Mutating an antibody Fv against KaiB

The target was KaiB, a circadian clock protein. The site took in one face of a helix, the loop leading into it, and a neighboring strand and loop. All structures here were predicted, and designs were judged on their computed interfaces, with no affinity measured.

Target sequence: MKQQDLNSEKKPKEKQKKSDKDKWILRLYVAGQTPKAVTAFDNLTKICEDQLKGKYAIEVIDLMKNPQLGAADQIFALPTLVRKLPVPVRKIIGDLSNTERVLIGLDLRPAE

Starting Fv: VH: EVQLQQSGPVLVKPGASVKISCKASGYTSTDDFMHWVRQSNGKSLEWIGRINAGNGKPSYKHNFKDKASLTVDKSSSTAYMELHSLTSEDSAVYYCARGAFEYWGQGTTLTVSS VL: QAVVTQESALTTSPGETVTLTCRSSTGAVGNHHFVNWVQEKPDHLFTGLIAGLENRLPGVPARFSGSLIGDKAALTITGAQTEDEAIYFCALLYGGVWVFGGGTKLTVL

Computed backbone of the complex, before any changes:
Amino acid sequence: MKQQDLNSEKKPKEKQKKSDKDKWILRLYVAGQTPKAVTAFDNLTKICEDQLKGKYAIEVIDLMKNPQLGAADQIFALPTLVRKLPVPVRKIIGDLSNTERVLIGLDLRPAE
Amino acid sequence: EVQLQQSGPVLVKPGASVKISCKASGYTSTDDFMHWVRQSNGKSLEWIGRINAGNGKPSYKHNFKDKASLTVDKSSSTAYMELHSLTSEDSAVYYCARGAFEYWGQGTTLTVSS
Amino acid sequence: QAVVTQESALTTSPGETVTLTCRSSTGAVGNHHFVNWVQEKPDHLFTGLIAGLENRLPGVPARFSGSLIGDKAALTITGAQTEDEAIYFCALLYGGVWVFGGGTKLTVL
């Protein structure tokens, strides 16, 4: 029983008990344990703990064994982060080393 | 065939530093990790750190940050680990391992004896 | 500090199926741990078997497979052979740091 709750929006919903539907579902597609893949996961985890603590789940999908798992999200480059929830779907390619770009791409920070 | 050849065994006194080498030959990716791992008491494995062989950026387990320094020389395909301020507790067999731990060096026995 | 726990010893016979497990002190094992399995044979001969939970490395016999069983990672040897007598380690990734289990000594009699 543990869920890291972290409000990701600047005006979170008033009722936390009814906002379980606001849990973020993030998929990180990788091709094995390359430096880019590990860097992407470390960066994603840090962002999620800072911004979404308790309100996210990260699914890591390794396409080395099962390349077809990337077809539904149209994965053409690796690593790729896909936000499945909340809609709309967002994709960010690479090792996620530019934190500002990732925050903007995930709608966690307004573009400037 | 990928091979990782490590430098020979080392006997040193406490307080010394030593540098262990790991030369890669055969097919290897330039954008891959070289890991360093030690084995104490003939069984326990302890990850020390890794270095990105492509950009030379190291990463360490926290308790090894002041004990180990990792470097790589891309022109010779050789990774190095320098161990500092050695004590008898650092006596172990030290291994390099490539990528997802698929290829390992033969090990370097380090003995720290007063 | 995360702790990775393995059975200390298991015994099997040629032709039998044996499963080694790998447990994380932080909770259920998943793909984000990038579970690796490594075999140590006598005279410090280390060879990788499985990477990223399920991916059999090149040259590794098909009798070796990696999976999740409940909250644990598992290495299954289907039809164990006498040459499979070895020590088997799992390694899990935690925030950029690898942690090895204590190793399972597999005896094949």
């Amino acid at each position: 029983m543990k869920q890291q709750d972290l409000n990701s929006e600047k005006k979170p919903k008033e009722k936390q008990k009814k906002s379980d539907k606001d849990k973020w579902i993030l998929r990180l597609y990788v091709a094995g344990q390359t430096p880019k893949a590990v860097t992407a996961f470390d960066n994603l985890t840090k962002i999620c703990e800072d911004q979404l603590k308790g309100k996210y789940a990260i699914e890591v999908i390794d396409l080395m064994k099962n390349p077809q798992l990337g077809a539904a999200d149209q994965i053409f480059a690796l690593p790729t982060l896909v936000r499945k929830l909340p809609v709309p779907v967002r994709k960010i390619i690479g090792d996620l080393s530019n934190t500002e770009r990732v925050l903007i791409g995930l709608d966690l920070r307004p573009a400037e | 065939e990928v091979q990782l050849q490590q430098s020979g065994p080392v006997l040193v006194k406490p307080g010394a530093s030593v540098k262990i080498s790991c030369k890669a030959s055969g097919y290897t990716s330039t954008d891959d990790f070289m890991h360093w791992v030690r084995q104490s008491n003939g069984k326990s494995l302890e990850w020390i750190g890794r270095i990105n062989a492509g950009n030379g950026k190291p990463s360490y387990k926290h308790n090894f940050k002041d004990k180990a320094s990792l470097t790589v020389d891309k022109s010779s395909s050789t990774a190095y680990m320098e161990l500092h301020s050695l004590t008898s507790e650092d006596s172990a067999v030290y291994y390099c391992a490539r990528g997802a731990f698929e290829y390992w060096g033969q090990g370097t026995t380090l003995t720290v004896s007063s | 500090q995360a702790v990775v726990t393995q059975e200390s010893a298991l015994t099997t016979s040629p032709g039998e199926t044996v499963t080694l497990t790998c447990r994380s002190s932080t909770g259920a094992v998943g793909n984000h741990h990038f579970v690796n399995w490594v075999q140590e044979k006598p005279d410090h001969l280390f060879t990788g078997l499985i990477a990223g939970l399920e991916n059999r490395l090149p040259g590794v016999p098909a009798r070796f497979s990696g999976s999740l069983i409940g909250d644990k990672a598992a290495l299954t040897i289907t039809g164990a052979q006498t040459e499979d007598e070895a020590i088997y380690f799992c390694a899990l990734l935690y925030g950029g740091v690898w942690v090895f289990g204590g190793g399972t000594k597999l005896t094949v009699l």

Numbering is sequential along each chain. Binder residues carry VH or VL, and unprefixed residues belong to KaiB. At the start, VH F33 lay against P35 and V38, VH R50 formed a salt bridge with D42, and VL N36 hydrogen-bonded to Q33. Each design was made from, and compared with, the best so far, called the template.

1. VL H32->K + VL G96->S changed a CDR-L1 histidine resting on F41 and V60 and a CDR-L3 glycine whose backbone hydrogen-bonded to D42. The calculation disfavored the pair. The lysine kept the histidine's partners and the serine bonded to and packed against D42, but VH N52 left P35 as VH D32 moved onto it. The new positive charge had found no acidic partner, which may have contributed.

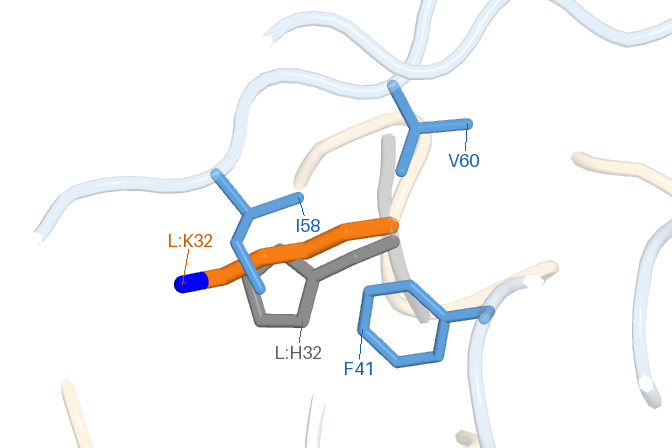
VL H32->K beside F41, I58 and V60, with old side chains in gray, new ones in orange and target residues in blue. Only one of the repeated predictions is pictured each time, with dashes for its possible hydrogen bonds; the text counts only contacts that most of the models share.

2. VH D32->A + VL F34->I replaced a CDR-H1 aspartate that grazed P35 and a CDR-L1 ring packed against V30, Q33 and V60. This design was favored and became the template. The pose shifted: VL I34 lay on Q33 and F41, and VL L93 reached F41, while VL N31 lost its hold on V60 and VL H32 its packing on F41. The alanine still only grazed P35. The smaller, branched isoleucine may have let the Fv settle differently against the helix, though neither mutation was tested alone.

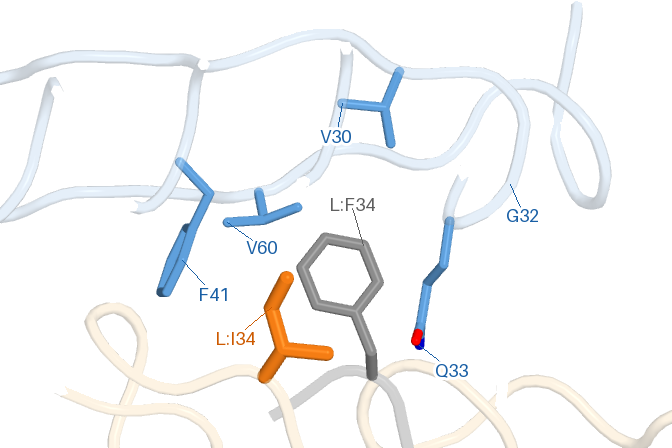
VL F34->I among V30, G32, Q33, F41 and V60.

3. VL N31->F + VL H32->K altered adjacent CDR-L1 residues, both now in faint contact with F41 and I58, among others. The calculation favored the result, and both mutations were carried forward. VL F31 packed along Y56, A57 and I58, and VL K32 lay against E49 in a salt bridge, although VL L93 left F41. An aromatic ring on the strand and a positive charge beside a helix glutamate plausibly beat two loosely engaged polar residues. Unlike in design 1, the lysine had an acid within reach.

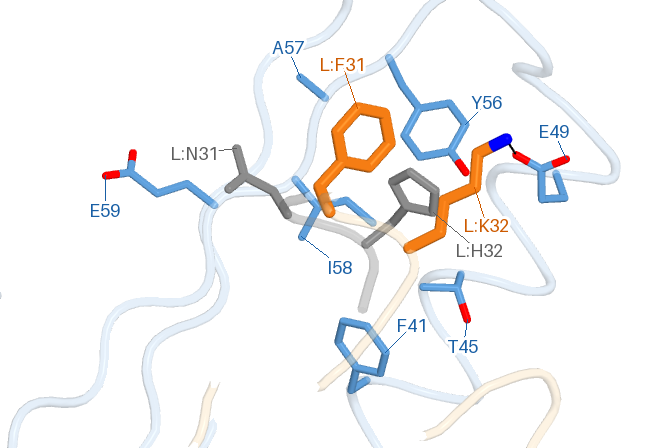
VL N31->F + VL H32->K with F41, T45, E49 and the strand from Y56 to E59.

4. VL L53->T + VL G96->S involved a CDR-L2 leucine with no stable target contact and the glycine, which now only brushed D42. The design was strongly disfavored. No reliable pose emerged, so contacts could not explain the loss.

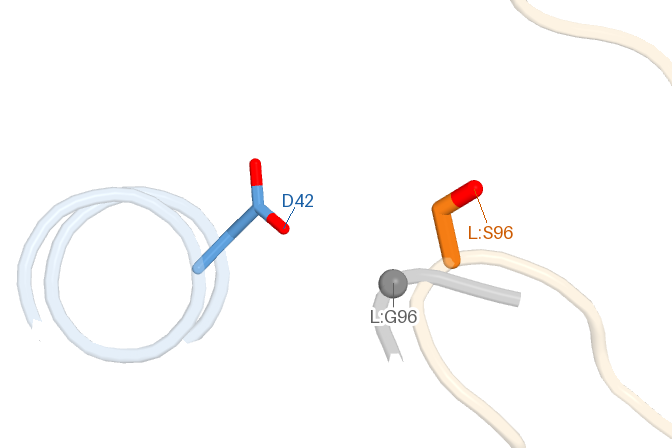
VL G96->S next to D42.

5. VL Y94->W + VL G96->S enlarged two CDR-L3 residues, a tyrosine without a lasting partner and the glycine near D42. The calculation disfavored this by a wide margin. The tryptophan packed on E49, the serine on D42 and VL L93 on F41, but VL F31 came off I58 and VL K32 stopped packing on E49. On this template, the new contacts seem to have come at the expense of CDR-L1.

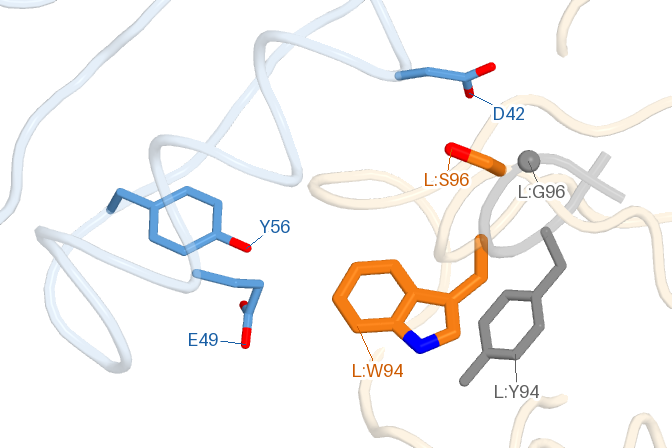
VL Y94->W + VL G96->S with D42, E49 and Y56.

6. VH N52->I + VL G96->S changed the CDR-H2 asparagine lying against P35, along with the same glycine. It was heavily disfavored, and the complex could not be modelled with confidence. Isoleucine might seem a natural partner for proline, but any effect it had could not be separated from the serine's.

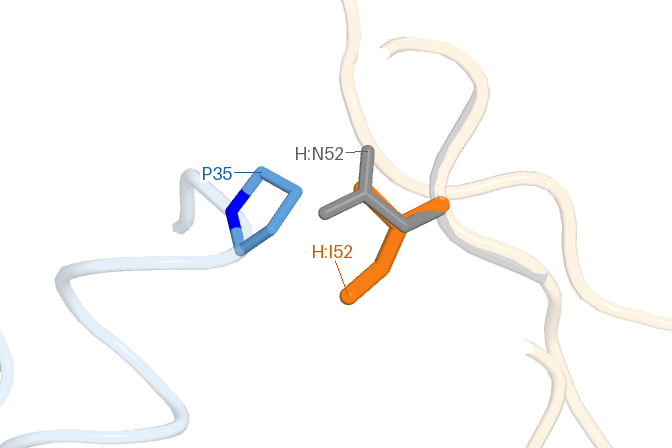
VH N52->I near P35, overlaid on the template's pose.

7. VL F31->Y + VL H33->I added a hydroxyl to the ring on Y56, A57 and I58 and replaced a histidine at the fringe of F41. The calculation strongly disfavored the design and gave no dependable pose. The hydroxyl may have been hard to accommodate, or the histidine may have helped shape CDR-L1.

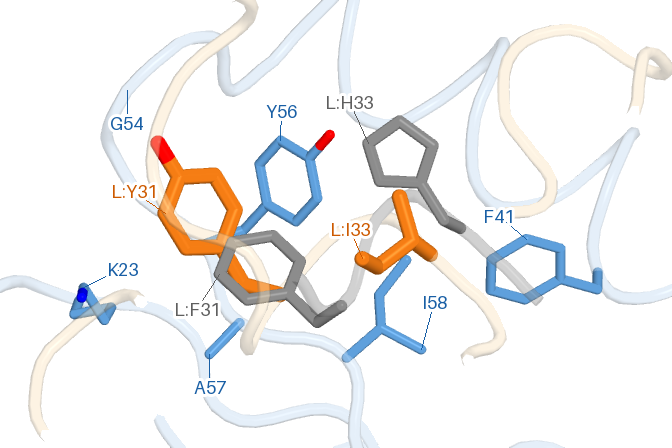
VL F31->Y + VL H33->I with K23, F41, G54, Y56, A57 and I58.

8. VL I34->F + VL L57->N restored the original ring where isoleucine packed on F41 and changed a CDR-L2 leucine that skimmed K65. This was sharply disfavored, with the binder's placement left uncertain. Phenylalanine had fitted the starting pose but perhaps did not suit the shifted one; the asparagine could also have been responsible.

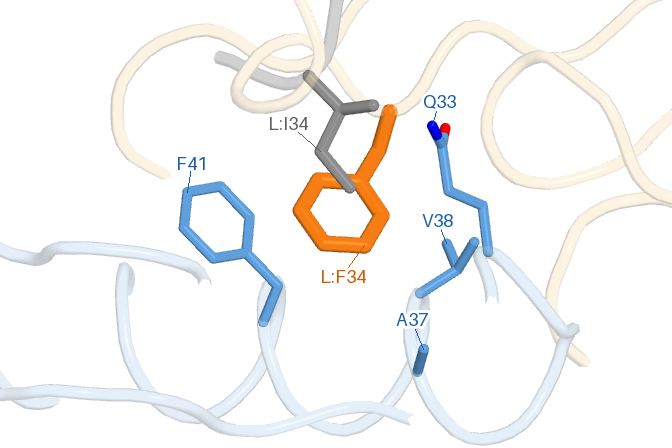
VL I34->F with Q33, A37, V38 and F41.

9. VH A32->W + VL H33->Y put large aromatics in place of residues that scarcely met P35 and F41, respectively. The design was strongly disfavored. The tryptophan reached T34 and the tyrosine stayed marginal, while VL F31 lost Y56 and VL K32 lost its packing on E49. As in design 5, added bulk apparently loosened the grip of CDR-L1.

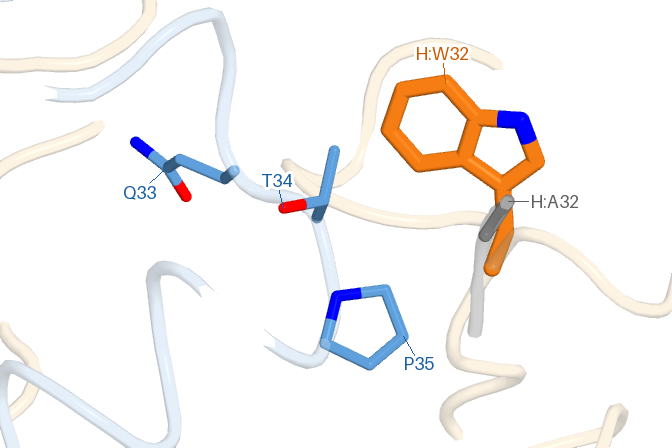
VH A32->W beside Q33, T34 and P35.

10. VH N52->S + VL R56->P shortened the side chain on P35 and replaced a CDR-L2 arginine whose backbone hydrogen-bonded to K65. The calculation came out heavily against it, leaving no trustworthy pose. Proline restricts the backbone and has no amide hydrogen, so it may have disturbed that loop, while serine offered P35 less surface.

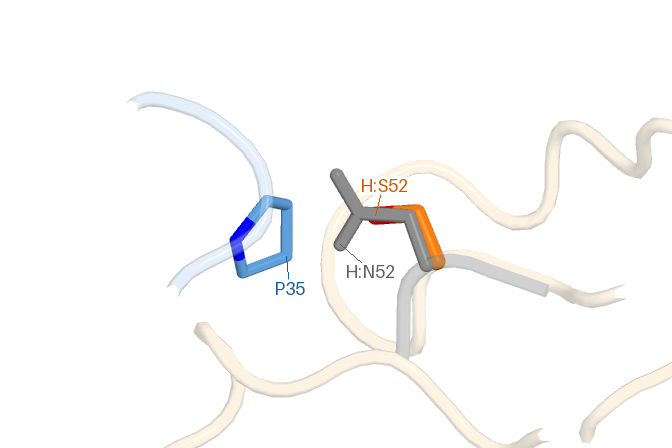
VH N52->S near P35, overlaid on the template's pose.

11. VH R50->D + VL N55->V reversed the charge paired with D42 and changed an asparagine lightly touching D62 and K65. The pair was strongly disfavored. The Fv took a different pose, with the aspartate bridging to K46 yet still close to D42, and the valine on Q33 and T34. Trading attraction to D42 for repulsion was the likeliest cause.

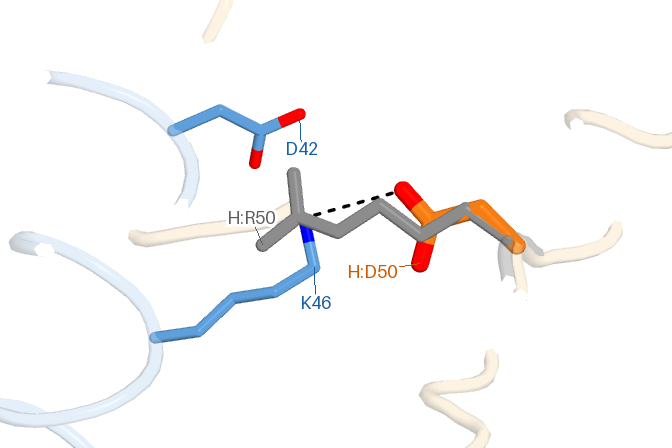
VH R50->D with D42 and K46, the template overlaid on the variant's pose.

12. VL I34->N + VL P58->E made the residue on F41 polar and replaced a CDR-L2 proline at the edge of K65. It too was greatly disfavored, and no pose was credible. An amide was probably a poor partner for the F41 ring, though losing the proline may also have mattered.

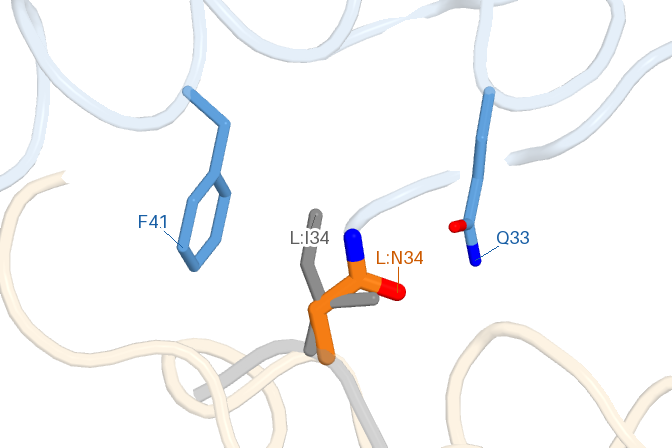
VL I34->N with Q33 and F41, overlaid on the template's pose.

13. VL F31->L + VL I34->T shrank both the residue on the Y56 to I58 strand and the one on F41. The calculation strongly disfavored this and settled on no convincing pose. Removing nonpolar surface from both contacts at once plausibly left too little packing.

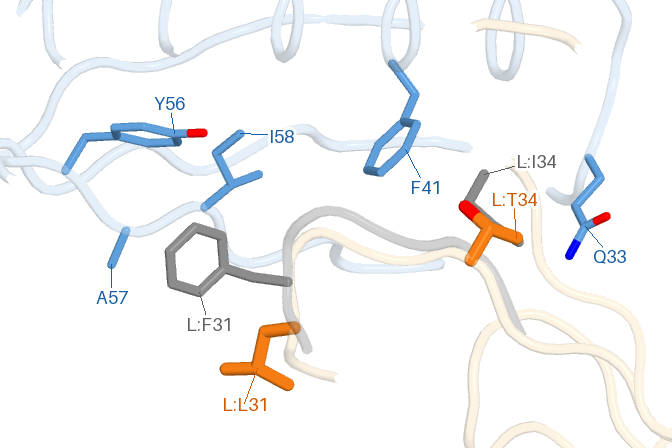
VL F31->L + VL I34->T with Q33, F41, Y56, A57 and I58, overlaid on the template's pose.

14. VH A32->D + VL F31->N returned the alanine near P35 and the ring on the strand to their starting identities. The reversal was disfavored by a large margin. The asparagine held A57 and I58 but not Y56, which VL K32 picked up, and the aspartate only brushed Q33 and P35. This suggested that the ring, the alanine or both had contributed to the earlier gains.

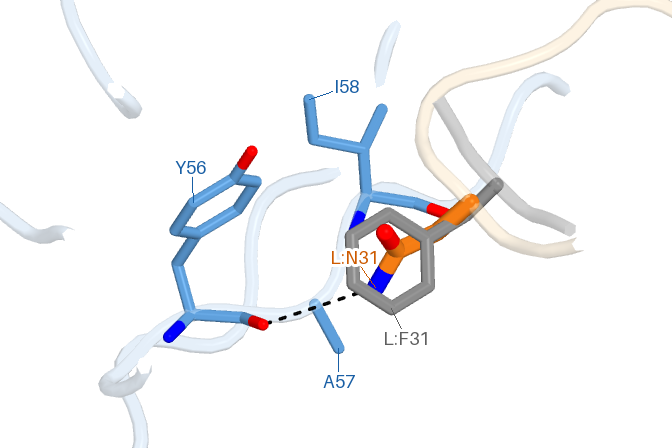
VL F31->N against Y56, A57 and I58.

15. VL N36->Q + VL L57->I lengthened the side chain hydrogen-bonded to Q33 and swapped the leucine near K65 for its isomer. Conservative as they were, the mutations were strongly disfavored, and the pose became unreliable. The bond to Q33 may have needed the shorter reach of asparagine.

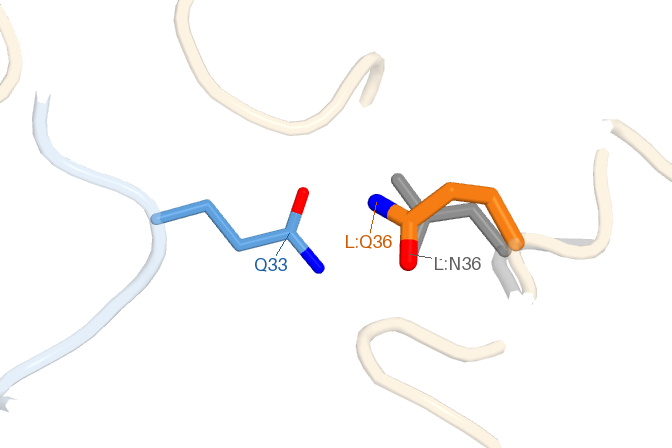
VL N36->Q near Q33, overlaid on the template's pose.

16. VL E54->D + VL G95->A changed one residue in CDR-L2 and one in CDR-L3, neither in steady contact with KaiB. The calculation favored this design, making it the template. VL D54 made a backbone hydrogen bond to K65, replacing the one from VL R56, and VL A95 had no stable partner. That exchange hardly explained the gain; subtle changes in loop shape or stiffness may have.

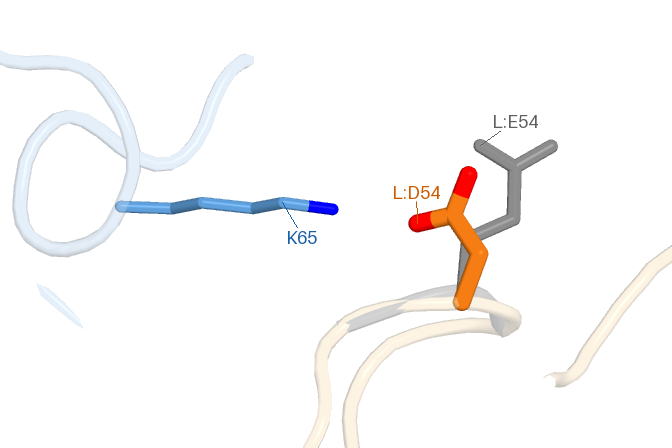
VL E54->D beside K65.

17. VH N52->I + VL Y94->W revisited the asparagine on P35 and the tyrosine that lacked a steady partner. The combination was heavily disfavored. The isoleucine stayed on P35 and the tryptophan found no lasting contact, but VH D31 slid from T34 to P35 and VH R50 lost its salt bridge with D42. That broken charge pair probably accounted for much of the drop.

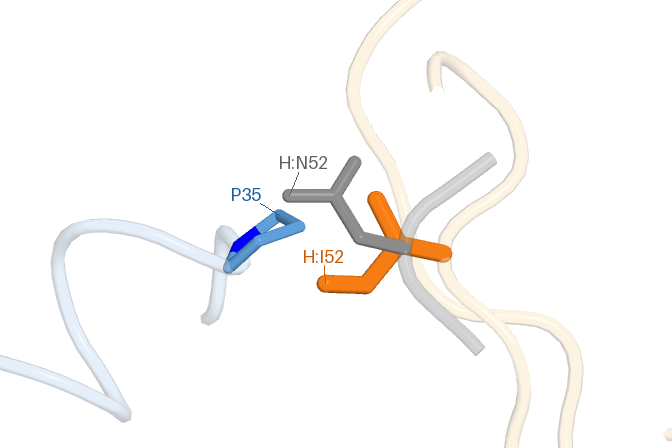
VH N52->I against P35.

18. VL Y94->W + VL G96->S repeated design 5 on the newer template, where the tyrosine still had no firm contact and the glycine grazed D42. The calculation was essentially indifferent, and the template stayed. The tryptophan packed on E49 and the serine hydrogen-bonded to D42, this time without costing other contacts. The intervening mutations, perhaps the adjacent VL A95, seemed to make the pair tolerable.

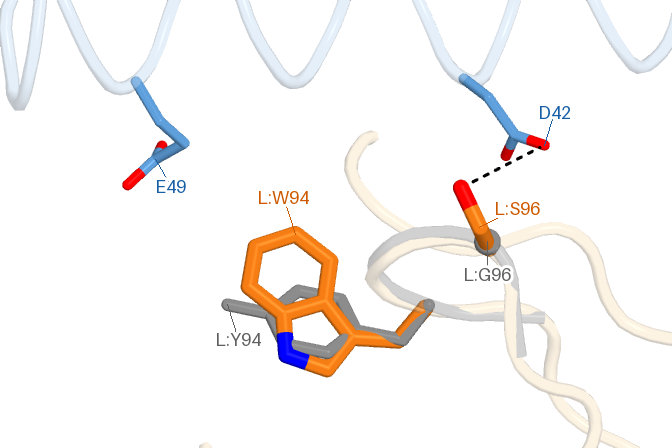
VL Y94->W + VL G96->S with D42 and E49.

Design 16 was the best overall, strongly favored over the start and with a confidently predicted interface. It carried VH D32->A + VL N31->F + VL H32->K + VL F34->I + VL E54->D + VL G95->A.

Final Fv: VH: EVQLQQSGPVLVKPGASVKISCKASGYTSTDAFMHWVRQSNGKSLEWIGRINAGNGKPSYKHNFKDKASLTVDKSSSTAYMELHSLTSEDSAVYYCARGAFEYWGQGTTLTVSS VL: QAVVTQESALTTSPGETVTLTCRSSTGAVGFKHIVNWVQEKPDHLFTGLIAGLDNRLPGVPARFSGSLIGDKAALTITGAQTEDEAIYFCALLYAGVWVFGGGTKLTVL

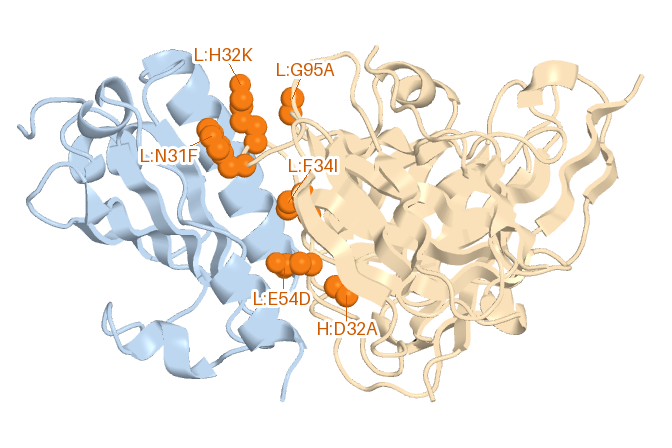
The final complex, with KaiB in pale blue, the Fv in pale orange and side chains that differ from the start as orange spheres.

Because mutations came in pairs, preferences at single positions remained inferences. The predictions favored nonpolar packing across helix and strand: VH F33 on P35 and V38, isoleucine at VL 34 on F41, and phenylalanine at VL 31 along Y56, A57 and I58. They favored a positive charge at each of two helix acids, VH R50 for D42 and VL K32 for E49. Asparagines suited VL 36, bonded to Q33, and VH 52, against P35. At the rim, VH D31 lay on T34 and VH A100 on Q33, while the VL D54 backbone and VL N55 held K65.

The calculation disfavored designs with an acid facing D42, a polar or aromatic replacement for VL I34, any tested substitute for VL F31, VL N36 or VH N52, or a bulky residue at VH 32. Extra contacts at the margins brought no predicted benefit when they cost the strand packing or a salt bridge.